A proline in a glycine-rich loop marks this site on eukaryotic large ribosomal subunit protein eL38, beside helices bearing leucines and lysines. The binder is an antibody Fv. Nothing here is measured: every structure and every effect on binding is a prediction.

Target sequence: MPRKIEEIKDFLLTARRKDAKSVKIKKNKDNVKFKVRCSRYLYTLVITDKEKAEKLKQSLVSPGGVGVLSL

Starting design: VH: EVQLVQSGAEVKKPGSSVKVSCKASGGTFSTDIYNWVRQAPGQGLEWMGGIDRFFDIANYAQKFQGRVTITADESTSTAYMELSSLRSEDTAVYFCARVSSEYRGALAIWGQGTMVTVSS VL: QSVLTQPPSASGTPGLRVTISCSGSSSNIGYYPVNWYQHLPGTAPKLLIHSDNKRPSGVPDRFSGSKSGTSASLAISGLQSEDEADYYCAALDYSTKSLVFGGGTKLTVL

Folding the sequences together gives this model.
């Protein structure tokens, strides 16, 4: 069941959940979509700011950030 | 090239706190993610936690949860690690390390280390 | 007890090849890239291998990494006396939401 997340901070909290497994990143012409799969739900964040999208990607794959998910 | 310079050695009594600084200088900064790793005498490397400065999110190893606080000051490019309720087993060299996006989140840049001695 | 298991020591002869193993689980090495660090006494650790098998700029090609399933290996060919150091594997672990290191391997050259 897909769920849309509006804020980056809420997405980061979701991505840090124990049941968060992976994130998919889809680059579109006008935005970047981040999808985190948890046990029951797929959570989606849409970002139009390309710099913030790159920073979020780095945080998701790095120790010290949210760094617990595979891309 | 980026260099990480840490604060000097400290001698502390049990029950007190220590705050170690790690200043980034030189080069181009590709990420704001700092990590802290320690090594007790005769022991291996142990991750303590880190901070993503851009999103202001800190993550701590469970062993240190409640005793460690990791912060960063963007304006001075400085990260801090504060460890409270010090014990003799906290005697160690404390390293800061910064993630490099070029190497897929590996700890590519390390500070020189800070010796913290906890003795009564 | 380290989450990642390495032999505590290894030894090799100059000019020959040595390997250092790192054993993990599906929650770490089986899921995330493995990195290797070289630690010379009295200095900071140095990134030696990233992304399982890739060398950062400045690391000689006699250092190589590999991974199979939940195990990883560091190989050093053409062993030199300056390779005498402690070596650590590391990976993220989704069960603890942390970075984990192996216990380290002290490599002695002859």

Numbering is sequential along each chain. Antibody residues are labelled heavy-chain or light-chain, and all others belong to the target. Each round is compared with the parent, the best design so far.

Round 1 combines heavy-chain p.Asp52Arg and p.Leu107Arg with light-chain p.Tyr32Leu, and predicted binding is much weaker. In the parent, these positions hydrogen-bond to Ser59 and pack against Pro63 and Val68, respectively. The variant has no reliable pose. Added positive charge may suit this basic target poorly.

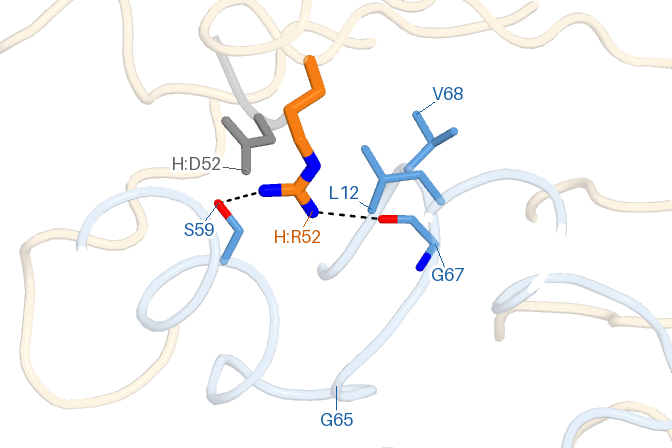
Heavy-chain p.Asp52Arg near Ser59 and Gly65, with the old side chain gray, the new one orange and target residues blue. The close-ups each come from a single predicted structure, whose polar contacts are dashed; some don't hold up in repeat predictions, and the text doesn't count them.

In round 2, heavy-chain p.Asp52His and p.Phe55Tyr with light-chain p.Tyr94Phe are predicted to weaken binding. In CDR-H2, heavy-chain His52 preserves the Ser59 hydrogen bond. Heavy-chain Tyr55 keeps Ile8 and Leu12 and gains a backbone hydrogen bond to Lys9, but gives up Lys55, Leu56 and Ser59, a plausible cost. Light-chain Phe94 only grazes Val68.

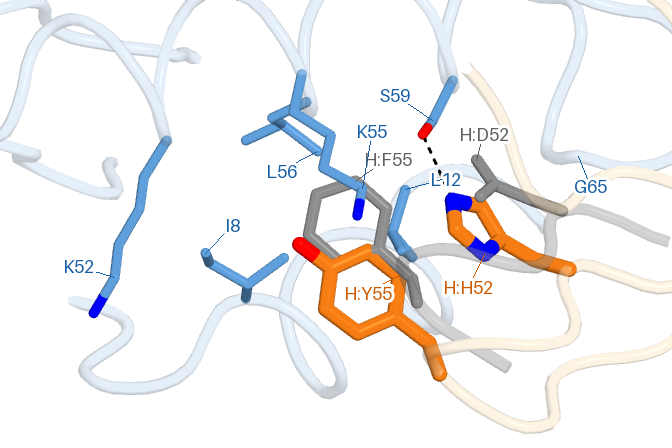
Heavy-chain p.Phe55Tyr and p.Asp52His with Ile8, Leu12, Leu56 and Ser59.

With heavy-chain p.Ser30Asn and light-chain p.Tyr31Asn, round 3 scores far below the parent. Heavy-chain Ser30 had only brushed Lys55, whereas light-chain Tyr31, in CDR-L1, had hydrogen-bonded to the Lys21 backbone and rested against Ser70. The new pose is too uncertain to explain the decline.

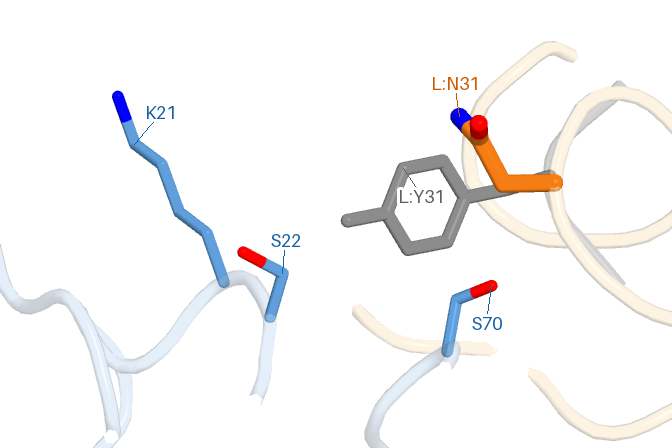
Light-chain p.Tyr31Asn, overlaid on the earlier pose, with Lys21, Ser22 and Ser70.

Round 4 brings heavy-chain p.Asn35Lys and p.Leu107Phe with light-chain p.Leu99Pro, and is predicted to bind much more weakly. All three parental residues pack against Pro63, and heavy-chain Asn35 also hydrogen-bonds to the backbone of Pro63 and Gly64. The pose shifts and these contacts fade, suggesting that the proline needs a closely fitted pocket.

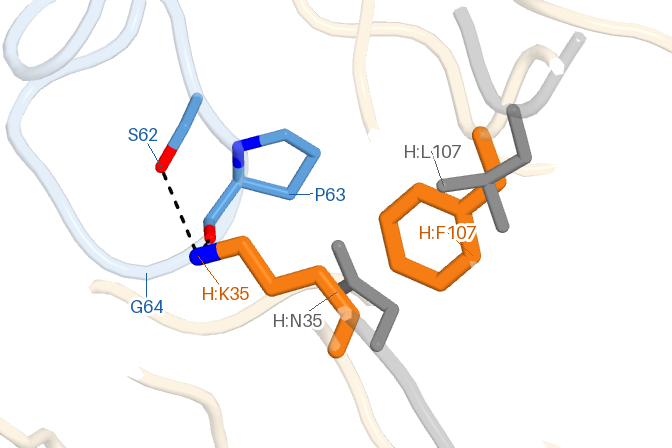
Heavy-chain p.Asn35Lys and p.Leu107Phe with Ser62, Pro63 and Gly64.

Heavy-chain p.Phe54Asn and light-chain p.Tyr31Met, in round 5, make predicted binding weaker. The heavy-chain ring had lain against Lys52 and Lys55, while the small amide scarcely reaches Lys55. The antibody adopts another pose, with light-chain Met31 meeting Arg17 and the Lys18 backbone instead of Lys21 and Ser70.

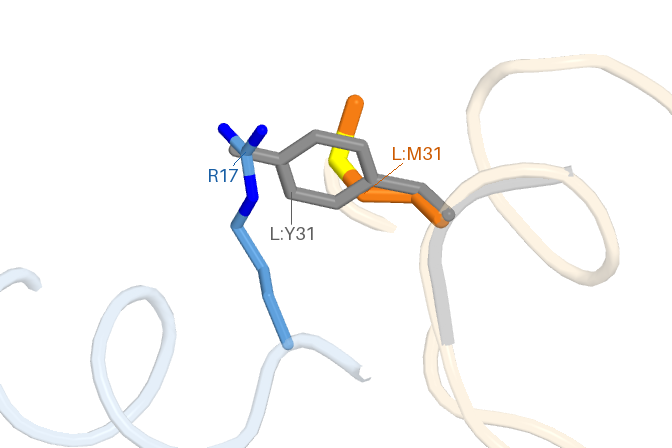
Light-chain p.Tyr31Met beside Arg17, with the old binder overlaid on the new pose.

Round 6, heavy-chain p.Phe54Glu with light-chain p.Lys97Trp, scores below the parent. The glutamate forms a salt bridge with Lys55 but loses the packing on Lys52. In CDR-L3, the tryptophan settles against Arg16 and Val68, which the lysine only skimmed. An exposed ion pair may be a poor exchange for a ring covering the lysines' hydrocarbon stems.

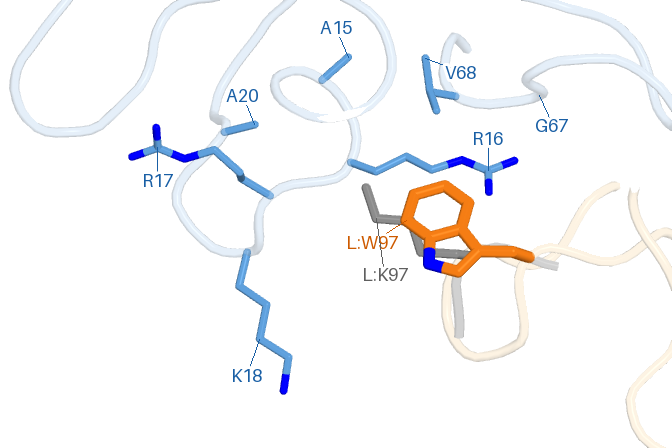
Light-chain p.Lys97Trp with Arg16, Ala20 and Val68.

For round 7, heavy-chain p.Tyr34Phe and p.Phe54Arg join light-chain p.Tyr31Leu, and predicted binding is weaker. The arginine retains Lys55 and hydrogen-bonds to Gln58, but leaves Lys52 and places a positive charge near lysines. Heavy-chain position 34 remains peripheral. The leucine makes no lasting contact, and light-chain Tyr94 takes over the Lys21 backbone bond.

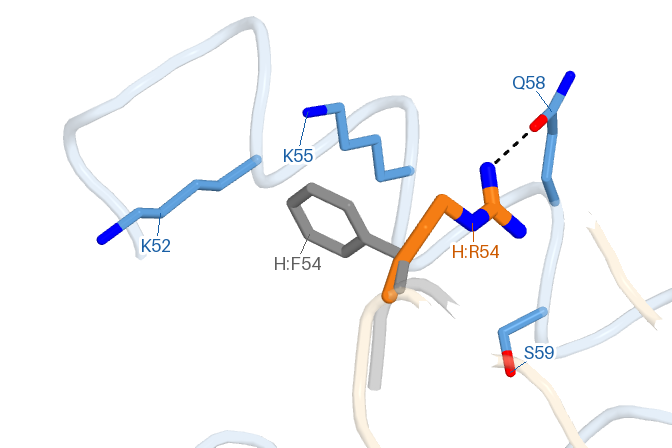
Heavy-chain p.Phe54Arg with Lys52, Lys55 and Gln58.

Round 8 combines heavy-chain p.Phe55Tyr, p.Val99Ile and p.Leu107Phe, which are predicted to weaken binding greatly. The tyrosine keeps the phenylalanine's partners and adds hydrogen bonds to the Lys52 and Leu56 backbone. In CDR-H3, the isoleucine trades Pro63 for Gln58, while heavy-chain Phe107 still packs against Pro63. The contacts do not explain so large a drop, though crowding around the proline is possible.

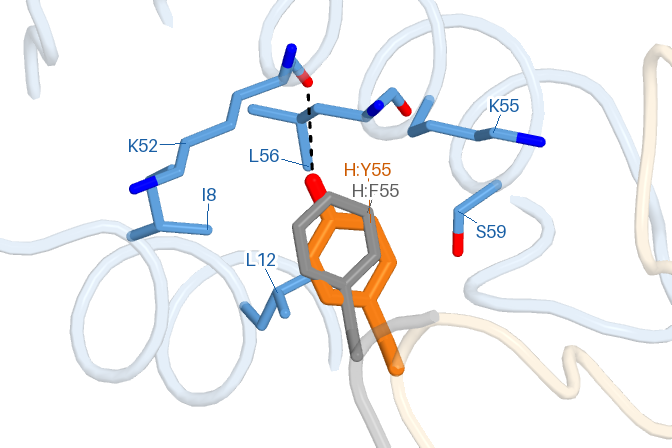
Heavy-chain p.Phe55Tyr with Ile8, Leu12, Lys52 and Leu56.

Heavy-chain p.Ser30Gln and p.Gly50Glu with light-chain p.Tyr32Val put round 9 far below the parent in predicted binding. No dependable pose emerges. Heavy-chain Gly50 lies just beside Gly64, where a side chain may not fit, and the light-chain substitution removes the ring resting on Val68.

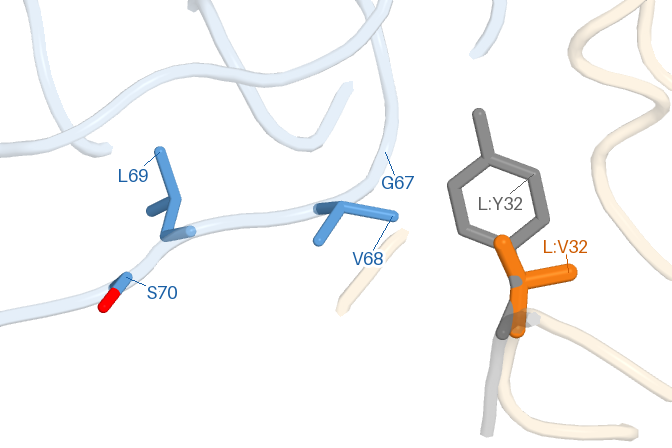
Light-chain p.Tyr32Val with Gly67, Val68, Leu69 and Ser70.

In round 10, heavy-chain p.Gly50Tyr, p.Asp52Ser and p.Phe54His give much weaker predicted binding. These CDR-H2 positions previously faced Gly64, Ser59 and the Lys52–Lys55 pair, respectively. The model cannot place the variant with confidence. Bulk near Gly64 is again a suspect, although no substitution is isolated.

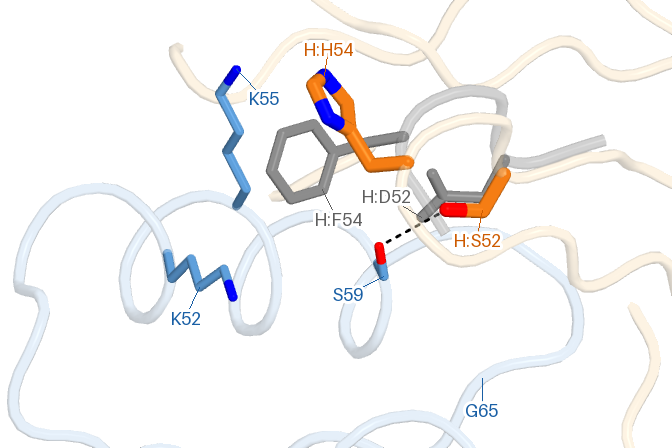
Heavy-chain p.Phe54His and p.Asp52Ser with Lys52, Lys55 and Ser59.

Round 11 combines heavy-chain p.Phe54Tyr with light-chain p.Tyr32Phe and p.Tyr94Phe, and is predicted to bind more tightly. The tyrosine keeps a ring against Lys52 and Lys55. Light-chain Phe32 extends from Val68 to Leu69 and Ser70, and light-chain Phe94 now packs against Ala20, Lys21 and Val68. Shedding hydroxyls may let these rings sit closer to a largely nonpolar surface, although p.Tyr94Phe made little contact in round 2. All three substitutions enter the parent.

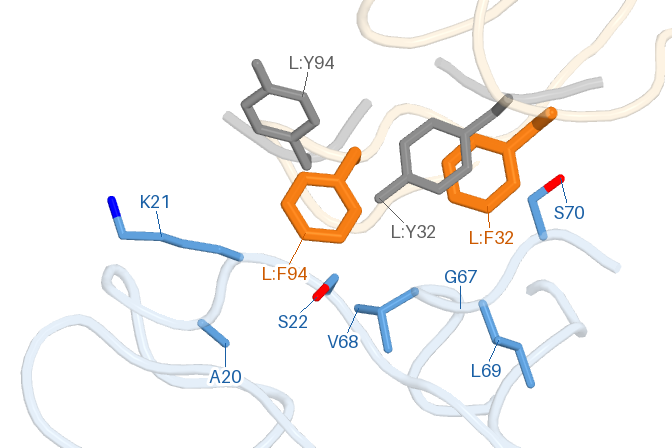
Light-chain p.Tyr32Phe and p.Tyr94Phe with Ala20, Lys21, Val68, Leu69 and Ser70.

Round 12 introduces heavy-chain p.Gly50Asp and p.Phe55Arg with light-chain p.Pro33Asn, and scores far below this new parent. The pose changes: the aspartate meets Pro63, and the asparagine moves from near Ser70 to Gln58. The arginine abandons Ile8, Leu12 and Leu56 for Arg16, Val66 and the Ala20 backbone, probably because that hydrophobic patch suits a charge poorly.

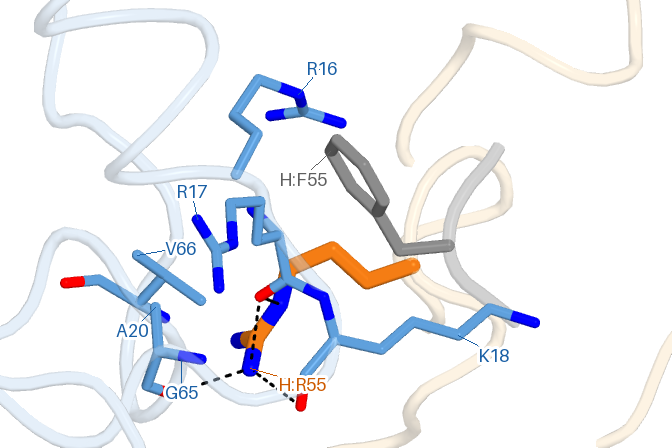
Heavy-chain p.Phe55Arg with Arg16, Ala20 and Val66, the old binder overlaid on the new pose.

With heavy-chain p.Ile51Asn, p.Tyr54Glu and p.Ser101Gln in round 13, predicted binding is much weaker. The asparagine gains a backbone hydrogen bond with Gly64, but the glutamine loses the serine's contact with Gln58. As in round 6, glutamate forms a salt bridge with Lys55 and forfeits Lys52, consistent with a preference for a ring here.

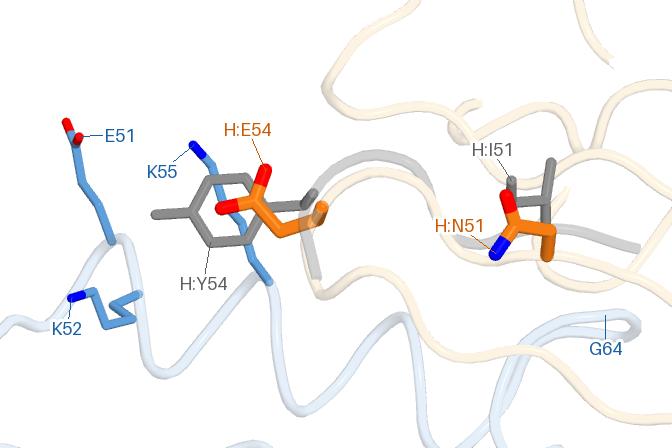
Heavy-chain p.Tyr54Glu and p.Ile51Asn with Lys52, Lys55 and Gly64.

Round 14, heavy-chain p.Ile33Ser with light-chain p.Phe32Val and p.Lys97Phe, is predicted to weaken binding sharply. The serine barely reaches Gly64, where isoleucine had packed, and the valine loses Val68, Leu69 and Ser70. The new phenylalanine merely keeps the lysine's partners, Arg16 and Val68. The two smaller side chains probably leave gaps along the target loop.

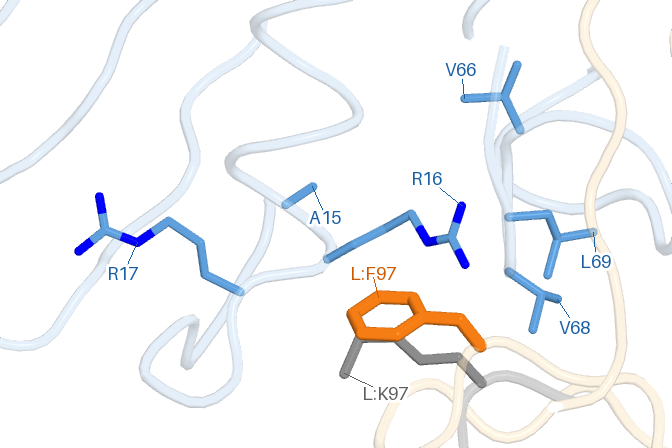
Light-chain p.Lys97Phe with Arg16, Val66 and Val68.

Heavy-chain p.Gly50Lys and p.Ser101Pro with light-chain p.Leu92Phe leave round 15 predicted to bind far more weakly. No trustworthy pose remains. The parental residues sit beside Gly64, against Gln58, and against Ser62, Pro63 and Gly67, respectively. Every replacement of heavy-chain Gly50 so far accompanies a large decline, whatever its charge, which suggests a lack of room.

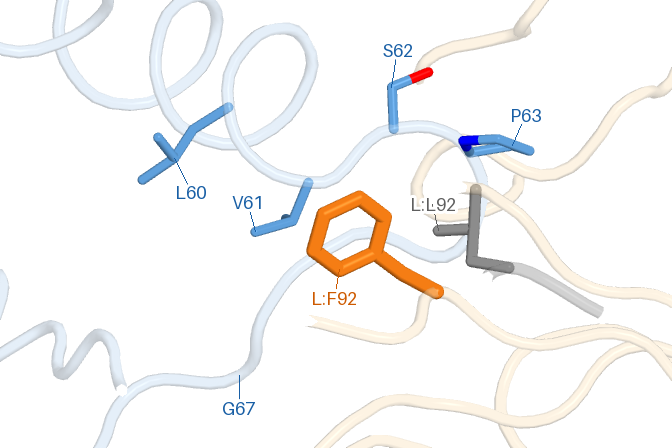
Light-chain p.Leu92Phe with Ser62, Pro63 and Gly67.

Round 16 pairs heavy-chain p.Ile57Phe with light-chain p.Tyr31Leu, and predicted binding is stronger. Where the CDR-H2 isoleucine touched Lys9 and Leu12, the ring spans Leu12, Leu13, Arg16 and Val66. The leucine loses the tyrosine's packing on Ser70 but keeps its backbone hydrogen bond there. Broader hydrophobic coverage by the ring is the likelier cause, though it is not tested alone. Both substitutions carry forward.

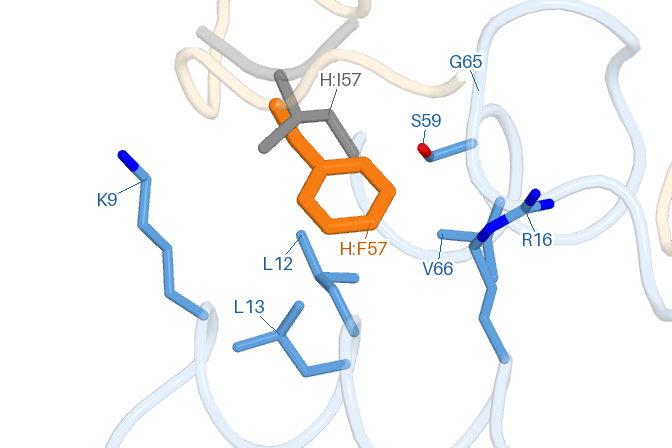
Heavy-chain p.Ile57Phe with Leu12, Leu13, Arg16 and Val66.

In round 17, heavy-chain p.Phe29Ser and p.Ser30Gly leave predicted binding essentially unchanged. Both lie at the interface's margin in CDR-H1: before and after, the first makes no lasting contact and the second only brushes Lys55. The parent stands.

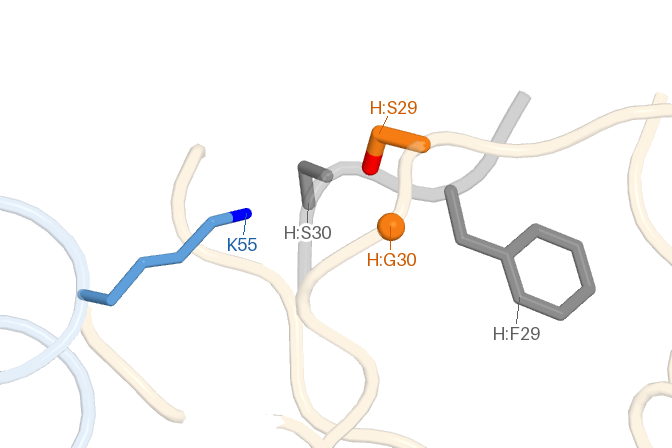
Heavy-chain p.Ser30Gly and p.Phe29Ser near Lys55, with the old binder overlaid on the new pose.

The best design is that of round 16, carrying heavy-chain p.Phe54Tyr and p.Ile57Phe and light-chain p.Tyr31Leu, p.Tyr32Phe and p.Tyr94Phe. It has a confidently modelled interface and is predicted to bind far more tightly than the starting design.

Final design: VH: EVQLVQSGAEVKKPGSSVKVSCKASGGTFSTDIYNWVRQAPGQGLEWMGGIDRYFDFANYAQKFQGRVTITADESTSTAYMELSSLRSEDTAVYFCARVSSEYRGALAIWGQGTMVTVSS VL: QSVLTQPPSASGTPGLRVTISCSGSSSNIGLFPVNWYQHLPGTAPKLLIHSDNKRPSGVPDRFSGSKSGTSASLAISGLQSEDEADYYCAALDFSTKSLVFGGGTKLTVL

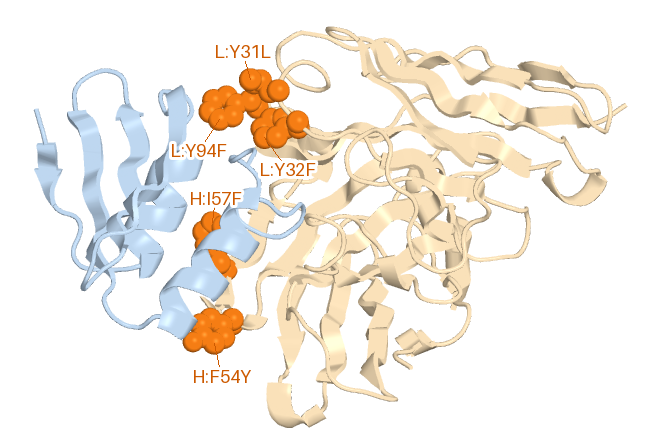
The whole final complex, with the target pale blue, the binder pale orange and side chains that differ from the start as orange spheres.

The predictions favor a snug pocket for Pro63, lined by heavy-chain Val99 and light-chain Leu92 and Leu99. Heavy-chain Asn35 supplies hydrogen bonds to the loop backbone, Ile33 packs beside it, and Asp52 bonds to Ser59. On the helices, they favor aromatic heavy-chain residues: Tyr54 across Lys52 and Lys55, Phe55 against Ile8, Leu12 and Leu56, and Phe57 between Leu12, Arg16 and Val66. Around Val68, they favor phenylalanines at light-chain positions 32 and 94.

Since substitutions come in groups, the cautions are inferences. The predictions disfavor any side chain at heavy-chain position 50, extra bulk around Pro63, a hydroxyl or charge at heavy-chain position 55, and trading the ring at heavy-chain position 54 or light-chain position 32 for a smaller or charged residue, even one that forms a salt bridge.